# Interface mutations in a minibinder designed against a MarR-family regulator

Target sequence: MIHYTEDSVPTRLSIAHLIFLLNQHKDRLLEKYLKPFNITGAQFRVMRLIMVEQVDTPSELTRLLSIDSGAMTRMLDRLEQRNLLVRERCPNDRRQVRLKPTQEGIELSQEVHGLAADLLNELTGELSSDELSELYRIIRKILEPTGLMDEWSKEAKPE

Starting binder sequence: GLTPKELVEMYLKKFDKIIEDSKKGDKDALDDLMFTFTEGKGKLEGVHYDSEELYFELKEKLYDAFDKVFKILLKN

A model of the two together, with the target as the first chain:
Amino acid sequence: MIHYTEDSVPTRLSIAHLIFLLNQHKDRLLEKYLKPFNITGAQFRVMRLIMVEQVDTPSELTRLLSIDSGAMTRMLDRLEQRNLLVRERCPNDRRQVRLKPTQEGIELSQEVHGLAADLLNELTGELSSDELSELYRIIRKILEPTGLMDEWSKEAKPE
Amino acid sequence: GLTPKELVEMYLKKFDKIIEDSKKGDKDALDDLMFTFTEGKGKLEGVHYDSEELYFELKEKLYDAFDKVFKILLKN
């Protein structure tokens, strides 16, 4: 369906502007919930990739997060300094480094993950249950033809 | 390269220019703000911080500046 022509595109607060603002609000809330744990959003994503997705090399993290390799190295140094992960050299190839979470890193990541409901409730707290269900349906309808939901997997799939 | 504080200050100066251009009739100012802010957020994720407290401080400073400029541009 065509909803817009050149003459009807809003110049202010278009749906594109509103999506941008909503994403910024979500990001600000995430940082609010991370601040008491003194962990950045990027650090949290690294820990989740190591723990949940079993990503264990710096090069894979760099590729998945699209962070330059120098910044990744410094971030991993900081996480190791904080005793949240360790670097281990491969016994069969000492040039390769494997990343493993510490017990403290596992506990911190689990505590932060436990705040997901609080974050989502604050994000959507002004919506009725019917409004939330409709918002979910509409967003999925827009995203379905993109294939992005198929690639954005957080499936807890035992394998 | 730039320190995290210098990086934020550079983006605050870019925000000031966006306001100036808006006053001169630039009709793309809101989109320019959104692009510039997104770029700044990304670069702040990629630099080294001596402490996580500095990261949160500078991110909040950038967000607050965005909010102020956004309000100004909506009034125009």

The target is a MarR-family DNA-binding transcriptional regulator from Gammaproteobacteria. The 76-residue binder meets it mainly through its second and third helices. The site includes a largely nonpolar patch (target H17, F20 and L21), a mixed stretch from target Q24 to Q43, and a basic cluster (target R74, R78 and R82).

All structures and all effects on binding are computed rather than measured. Each step mutates the running best and is compared with it, and only beneficial steps are carried forward.

## L30Y

L30Y is predicted to be deleterious. Binder L30, in helix 2, rests against target H17. Tyrosine keeps that contact and also reaches target R12. The larger, more polar ring may fit this spot less well, although the contacts alone do not explain the penalty.

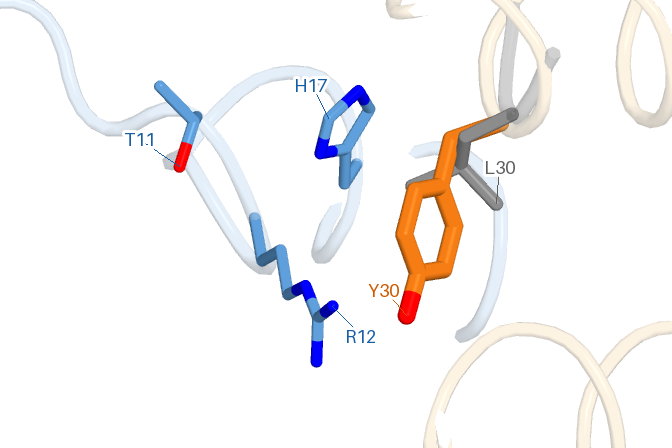
L30Y beside target T11, R12 and H17, with the old side chain in gray, the new one in orange and target residues in blue. Here and below, any dashes link polar atoms that lie close in one sampled model; the text counts only contacts that most of the models share.

## N76D

This mutation is predicted to be neutral. N76, the binder's C-terminal residue, only grazes target R12, whereas D76 forms a backbone-mediated hydrogen bond with it. No salt bridge appears, and a bond at a probably mobile chain end may be worth little.

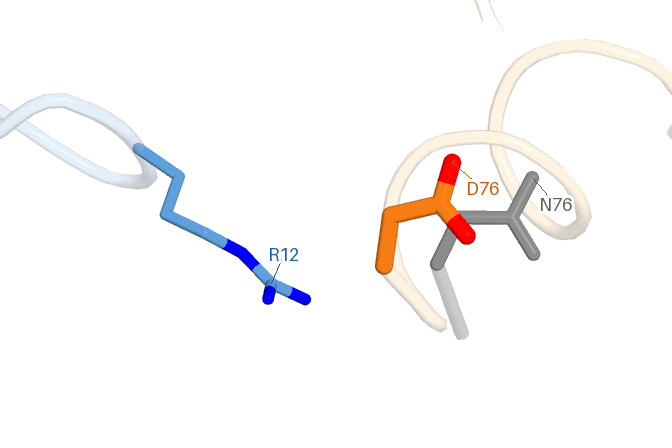
N76D and target R12.

## F56L

F56L is predicted to be strongly deleterious. From helix 3, binder F56 lies against target E31, L34, K35, N38 and I39, where both hydrophobic side chains and the carbon stems of polar ones can support a flat ring. Leucine stays hydrophobic but is smaller and branched. The variant cannot be placed reliably on the target, so its contacts are unknown.

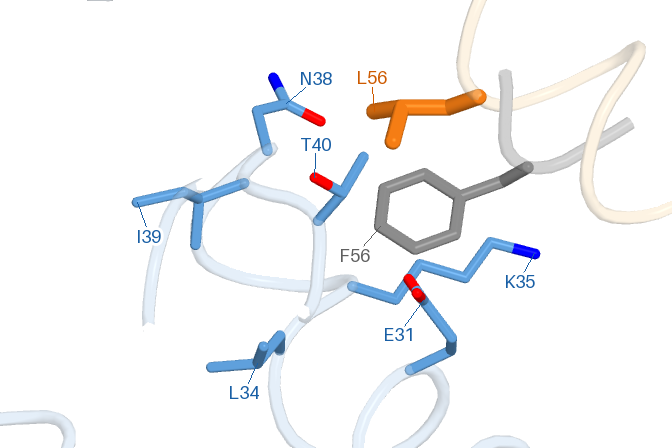
F56L among target E31, L34, K35, N38 and I39.

## F56V

Valine at the same binder position is also predicted to be strongly deleterious. Again, no dependable model of the complex emerges. Hydrophobicity alone seems unable to replace the ring's fit against target L34, I39 and their neighbours.

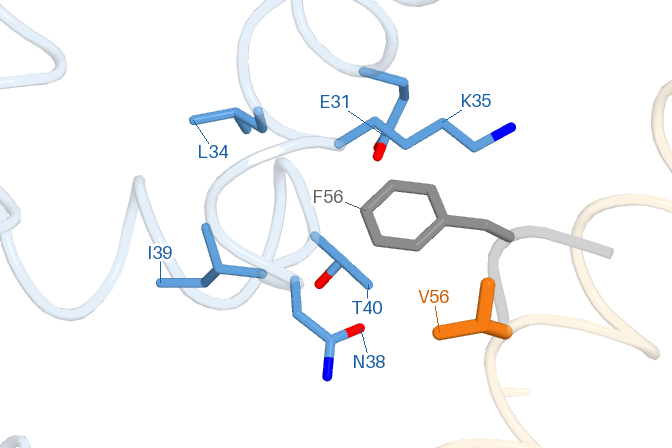
F56V among target E31, L34, K35, N38 and I39.

## G46R + F56R

Together, G46R + F56R are predicted to be deleterious. Binder R56 forms a salt bridge with target E31, leans on K35 and hydrogen-bonds to the I39 backbone, but gives up L34 and N38. Binder R46, in helix 2, is as marginal to the interface as the glycine was.

Elsewhere, binder Y55 loses its hydrogen bond to target E31, binder E45 no longer sits near that like charge, and binder Y63 gains contact with target D27. The new polar bonds may not repay the lost packing, but neither mutation is tested alone.

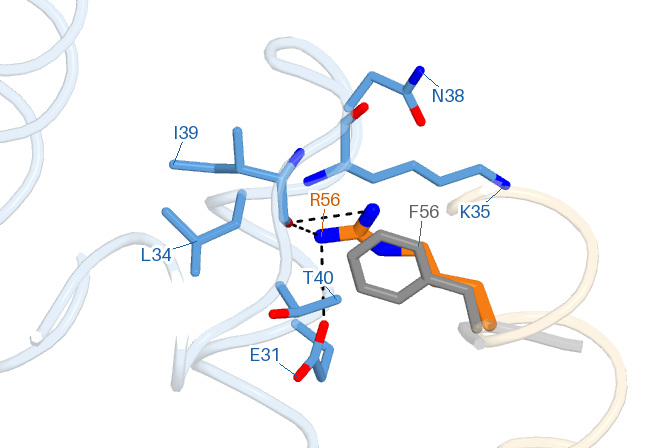
F56R with target E31, L34, K35, N38 and I39.

## G46R + Y55M

The pair G46R + Y55M is predicted to be deleterious. Binder Y55, in helix 3, touches target T40 and E31 and hydrogen-bonds to the latter. Methionine, lacking a hydroxyl, keeps only T40. Binder E52 also loses its hydrogen bond to target Q43, and binder F56 its contact with target E31.

In return, binder R46 meets target A71 and makes a backbone hydrogen bond with R74, while binder E45 meets target A42. The losses plausibly outweigh these gains, though either mutation could be responsible.

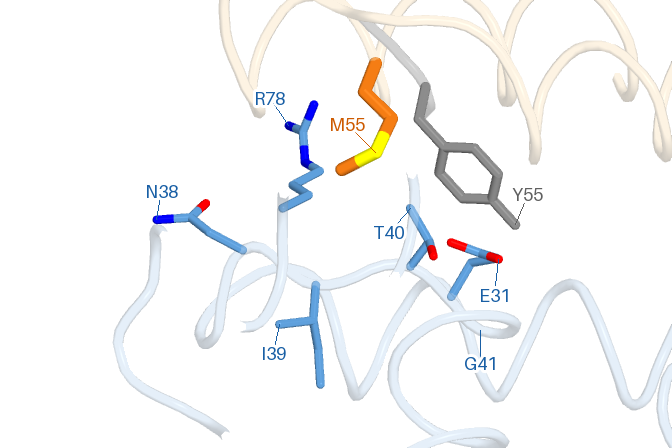
Y55M near target E31, T40 and G41.

## E53Q + F70E

E53Q + F70E is predicted to be neutral. Both positions lie in binder helix 3, and residue 53 only brushes target N38 in either form. Glutamate at 70 largely gives up the ring's contact with target L21, which binder F66 also leaves. This nonpolar edge of the interface therefore appears tolerant.

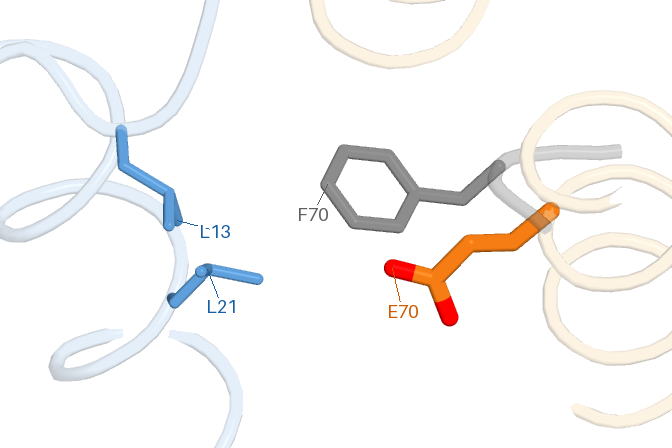
F70E with target L13 and L21.

## D67N

The mutation D67N is predicted to be neutral. Removing this helix 3 charge breaks a salt bridge to target R28, but binder E60 forms one instead. A second acid within reach of the flexible arginine probably compensates.

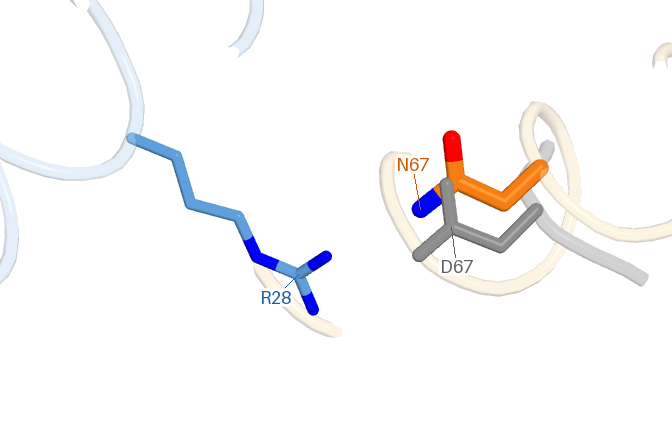
D67N and target R28.

## K41S + F56T

In combination, K41S + F56T are predicted to be neutral. Binder K41, in helix 2, hydrogen-bonds to target Q24 and pairs with D27, whereas neither S41 nor T56 keeps a lasting target contact. Binder F37 leaves target F20, and binder Y55 loses its bond to target E31.

Meanwhile, binder Y63 and F66 settle against target Q24, and binder E45 is no longer close to target E31. These shifts may offset the losses. The contacts do not establish why losing F56 is tolerated here, but the ring is evidently not needed in every context.

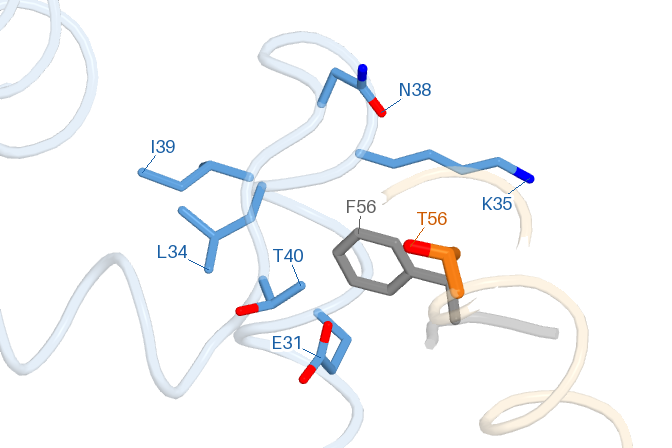
F56T with target E31, L34, K35, N38 and I39.

## L30I

L30I is predicted to be neutral. Isoleucine covers target H17 as leucine does, although binder F56 loses contact with target E31. Set beside L30Y, this suggests that a medium aliphatic side chain suits the position, whichever way it branches.

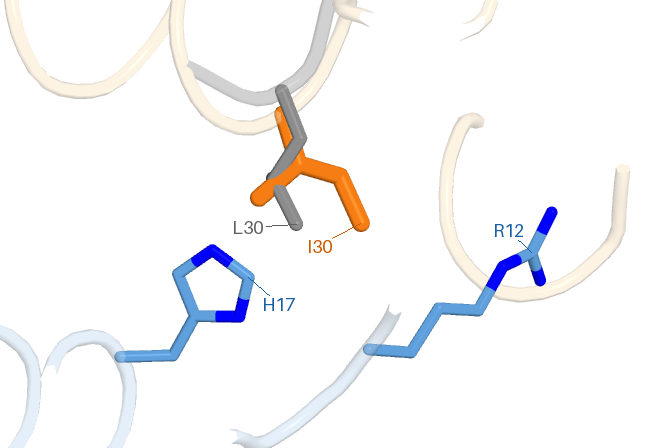
L30I beside target R12 and H17.

## M34L + E45K

This helix 2 pair is predicted to be strongly deleterious. Binder M34 lies across target H17 and F20, while binder E45 sits near the like charge of target E31. Charge reversal might seem helpful, yet the variant has no reliable modelled arrangement. Leucine may fit less well than flexible methionine, or lysine may suit a site rich in arginines poorly; the step cannot separate these possibilities.

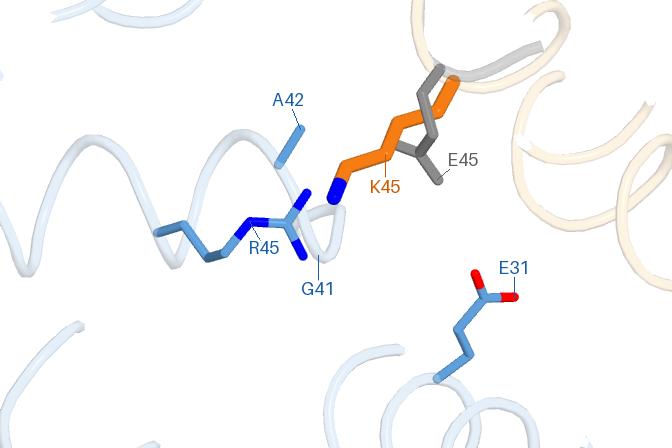
E45K, laid onto the earlier design's pose, with target E31, G41, A42 and R45.

## S51D

S51D is predicted to be beneficial, and the variant replaces the starting design as the running best. Neither side chain at this binder loop position makes a persistent target contact, and the only gain is between binder E45 and target A42. The effect is presumably indirect: aspartate may stabilize the start of helix 3 or complement the target's basic cluster from a distance.

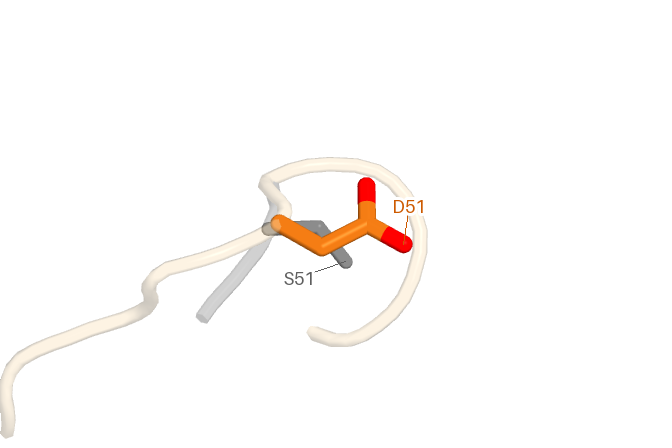
S51D, with no target residue close enough to be drawn.

## G46E + E53T

Added to S51D, G46E + E53T is predicted to be beneficial, and both mutations are kept. Where binder G46 only skims target I67 and A71, glutamate packs against both. Binder T53 preserves the backbone hydrogen bond that E53 makes with target N38, and binder H48 loses its packing against target R74. Filling the space at 46 with a better helix former is a plausible explanation, but the mutations share the credit.

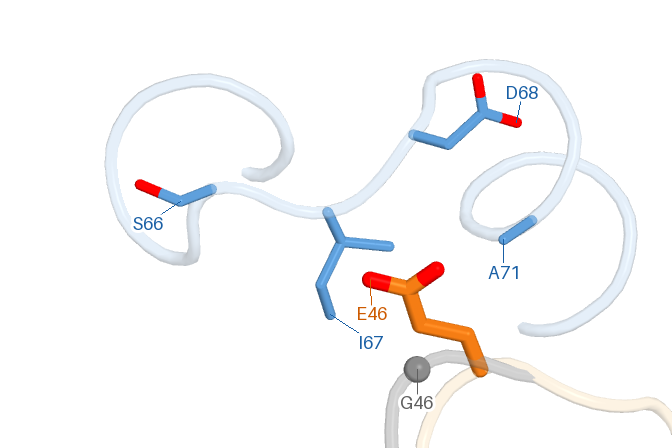
G46E with target S66, I67, D68 and A71.

## D31F

D31F is predicted to be neutral and is not retained. Binder D31, in helix 2, hydrogen-bonds to target H17, whereas phenylalanine finds no stable partner. That bond seems to contribute little.

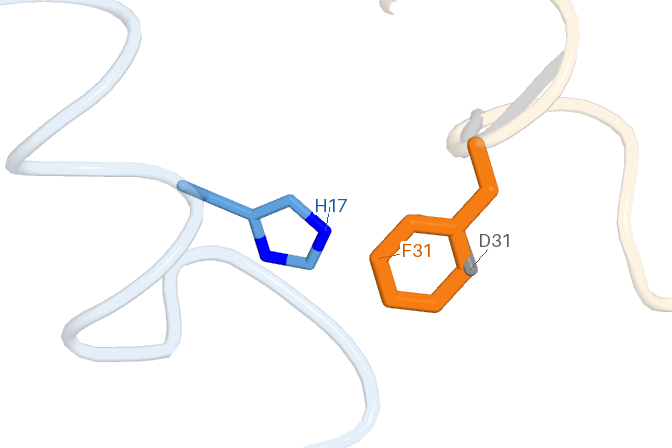
D31F and target H17.

## K41M

The mutation K41M is predicted to be beneficial and joins the running best. Methionine gives up the lysine's hydrogen bond to target Q24 and salt bridge to D27, and makes no consistent contact itself. Instead, binder Y63 and F66 close onto target Q24, and Y63 hydrogen-bonds to the backbone of target R28.

The same aromatic contacts with Q24 appear in K41S + F56T. Removing the lysine may therefore let helix 3 sit more snugly, while avoiding the cost of partly burying a charge.

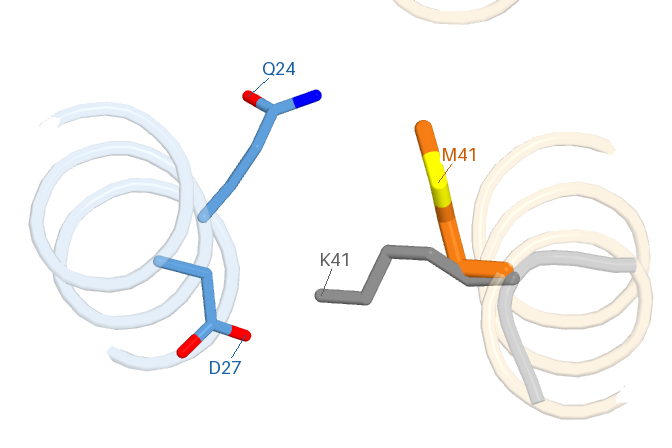
K41M with target Q24 and D27.

## H48A + F66Y

H48A + F66Y is predicted to be deleterious, so the running best stands. Binder F66 contacts target F20, L21 and Q24, but tyrosine keeps only Q24. In the binder loop, A48 trades the histidine's glancing contact with target R74 for packing and a backbone hydrogen bond with T40.

Binder E46 and E60 gain salt bridges to target R74 and K35, respectively, and binder Y49 meets target M75. Binder E45 moves away from target E31 but loses its hold on A42. A hydroxyl beside the nonpolar patch may be costly enough to outweigh the gains, though H48A could also contribute.

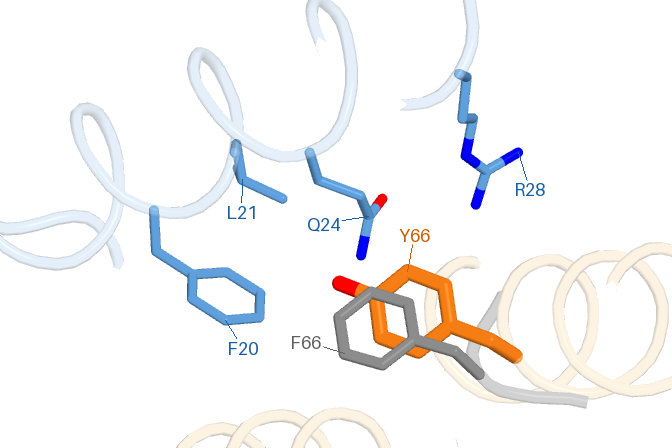
F66Y among target F20, L21, Q24 and R28.

## K41M + G46E + S51D + E53T

The best design overall carries these four mutations, which together are predicted to be strongly beneficial relative to the start. Its interface is modelled with confidence.

Final binder sequence: GLTPKELVEMYLKKFDKIIEDSKKGDKDALDDLMFTFTEGMGKLEEVHYDDETLYFELKEKLYDAFDKVFKILLKN

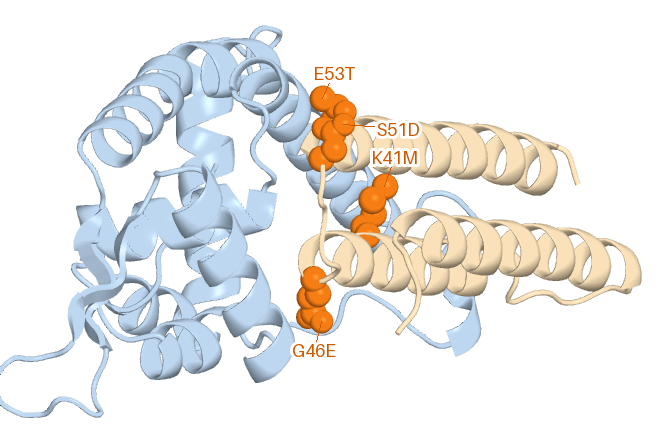
The final complex, with the target in pale blue, the binder in pale orange and side chains that differ from the start as orange spheres.

## What the predictions favor against this target

Binder helix 3 carries most of the modelled interface. The predictions favor aromatics along it: Y55 on target T40, F56 against target L34 and I39, Y63 across target Q24, R28 and E31, and F66 on target F20 and L21. Complementary charges surround them. Binder E52 pairs with target R78 and R82, binder K59 with target E31, and binder E60, D64 and D67 with target R28. Several of these roles, including those of E52, K59 and Y63, rest on contacts alone.

Elsewhere on the binder, the predictions favor a medium aliphatic residue at 30, methionine over lysine at 41, aspartate at 51, and E46 together with T53. Positions 31, 67, 70 and 76 tolerate the mutations tried.

The mutations to avoid are leucine or valine at 56, tyrosine at 30, and the pairs M34L + E45K, G46R + F56R, G46R + Y55M and H48A + F66Y. Extra salt bridges are a poor guide to predicted binding here, and close packing of helix 3 appears generally more useful.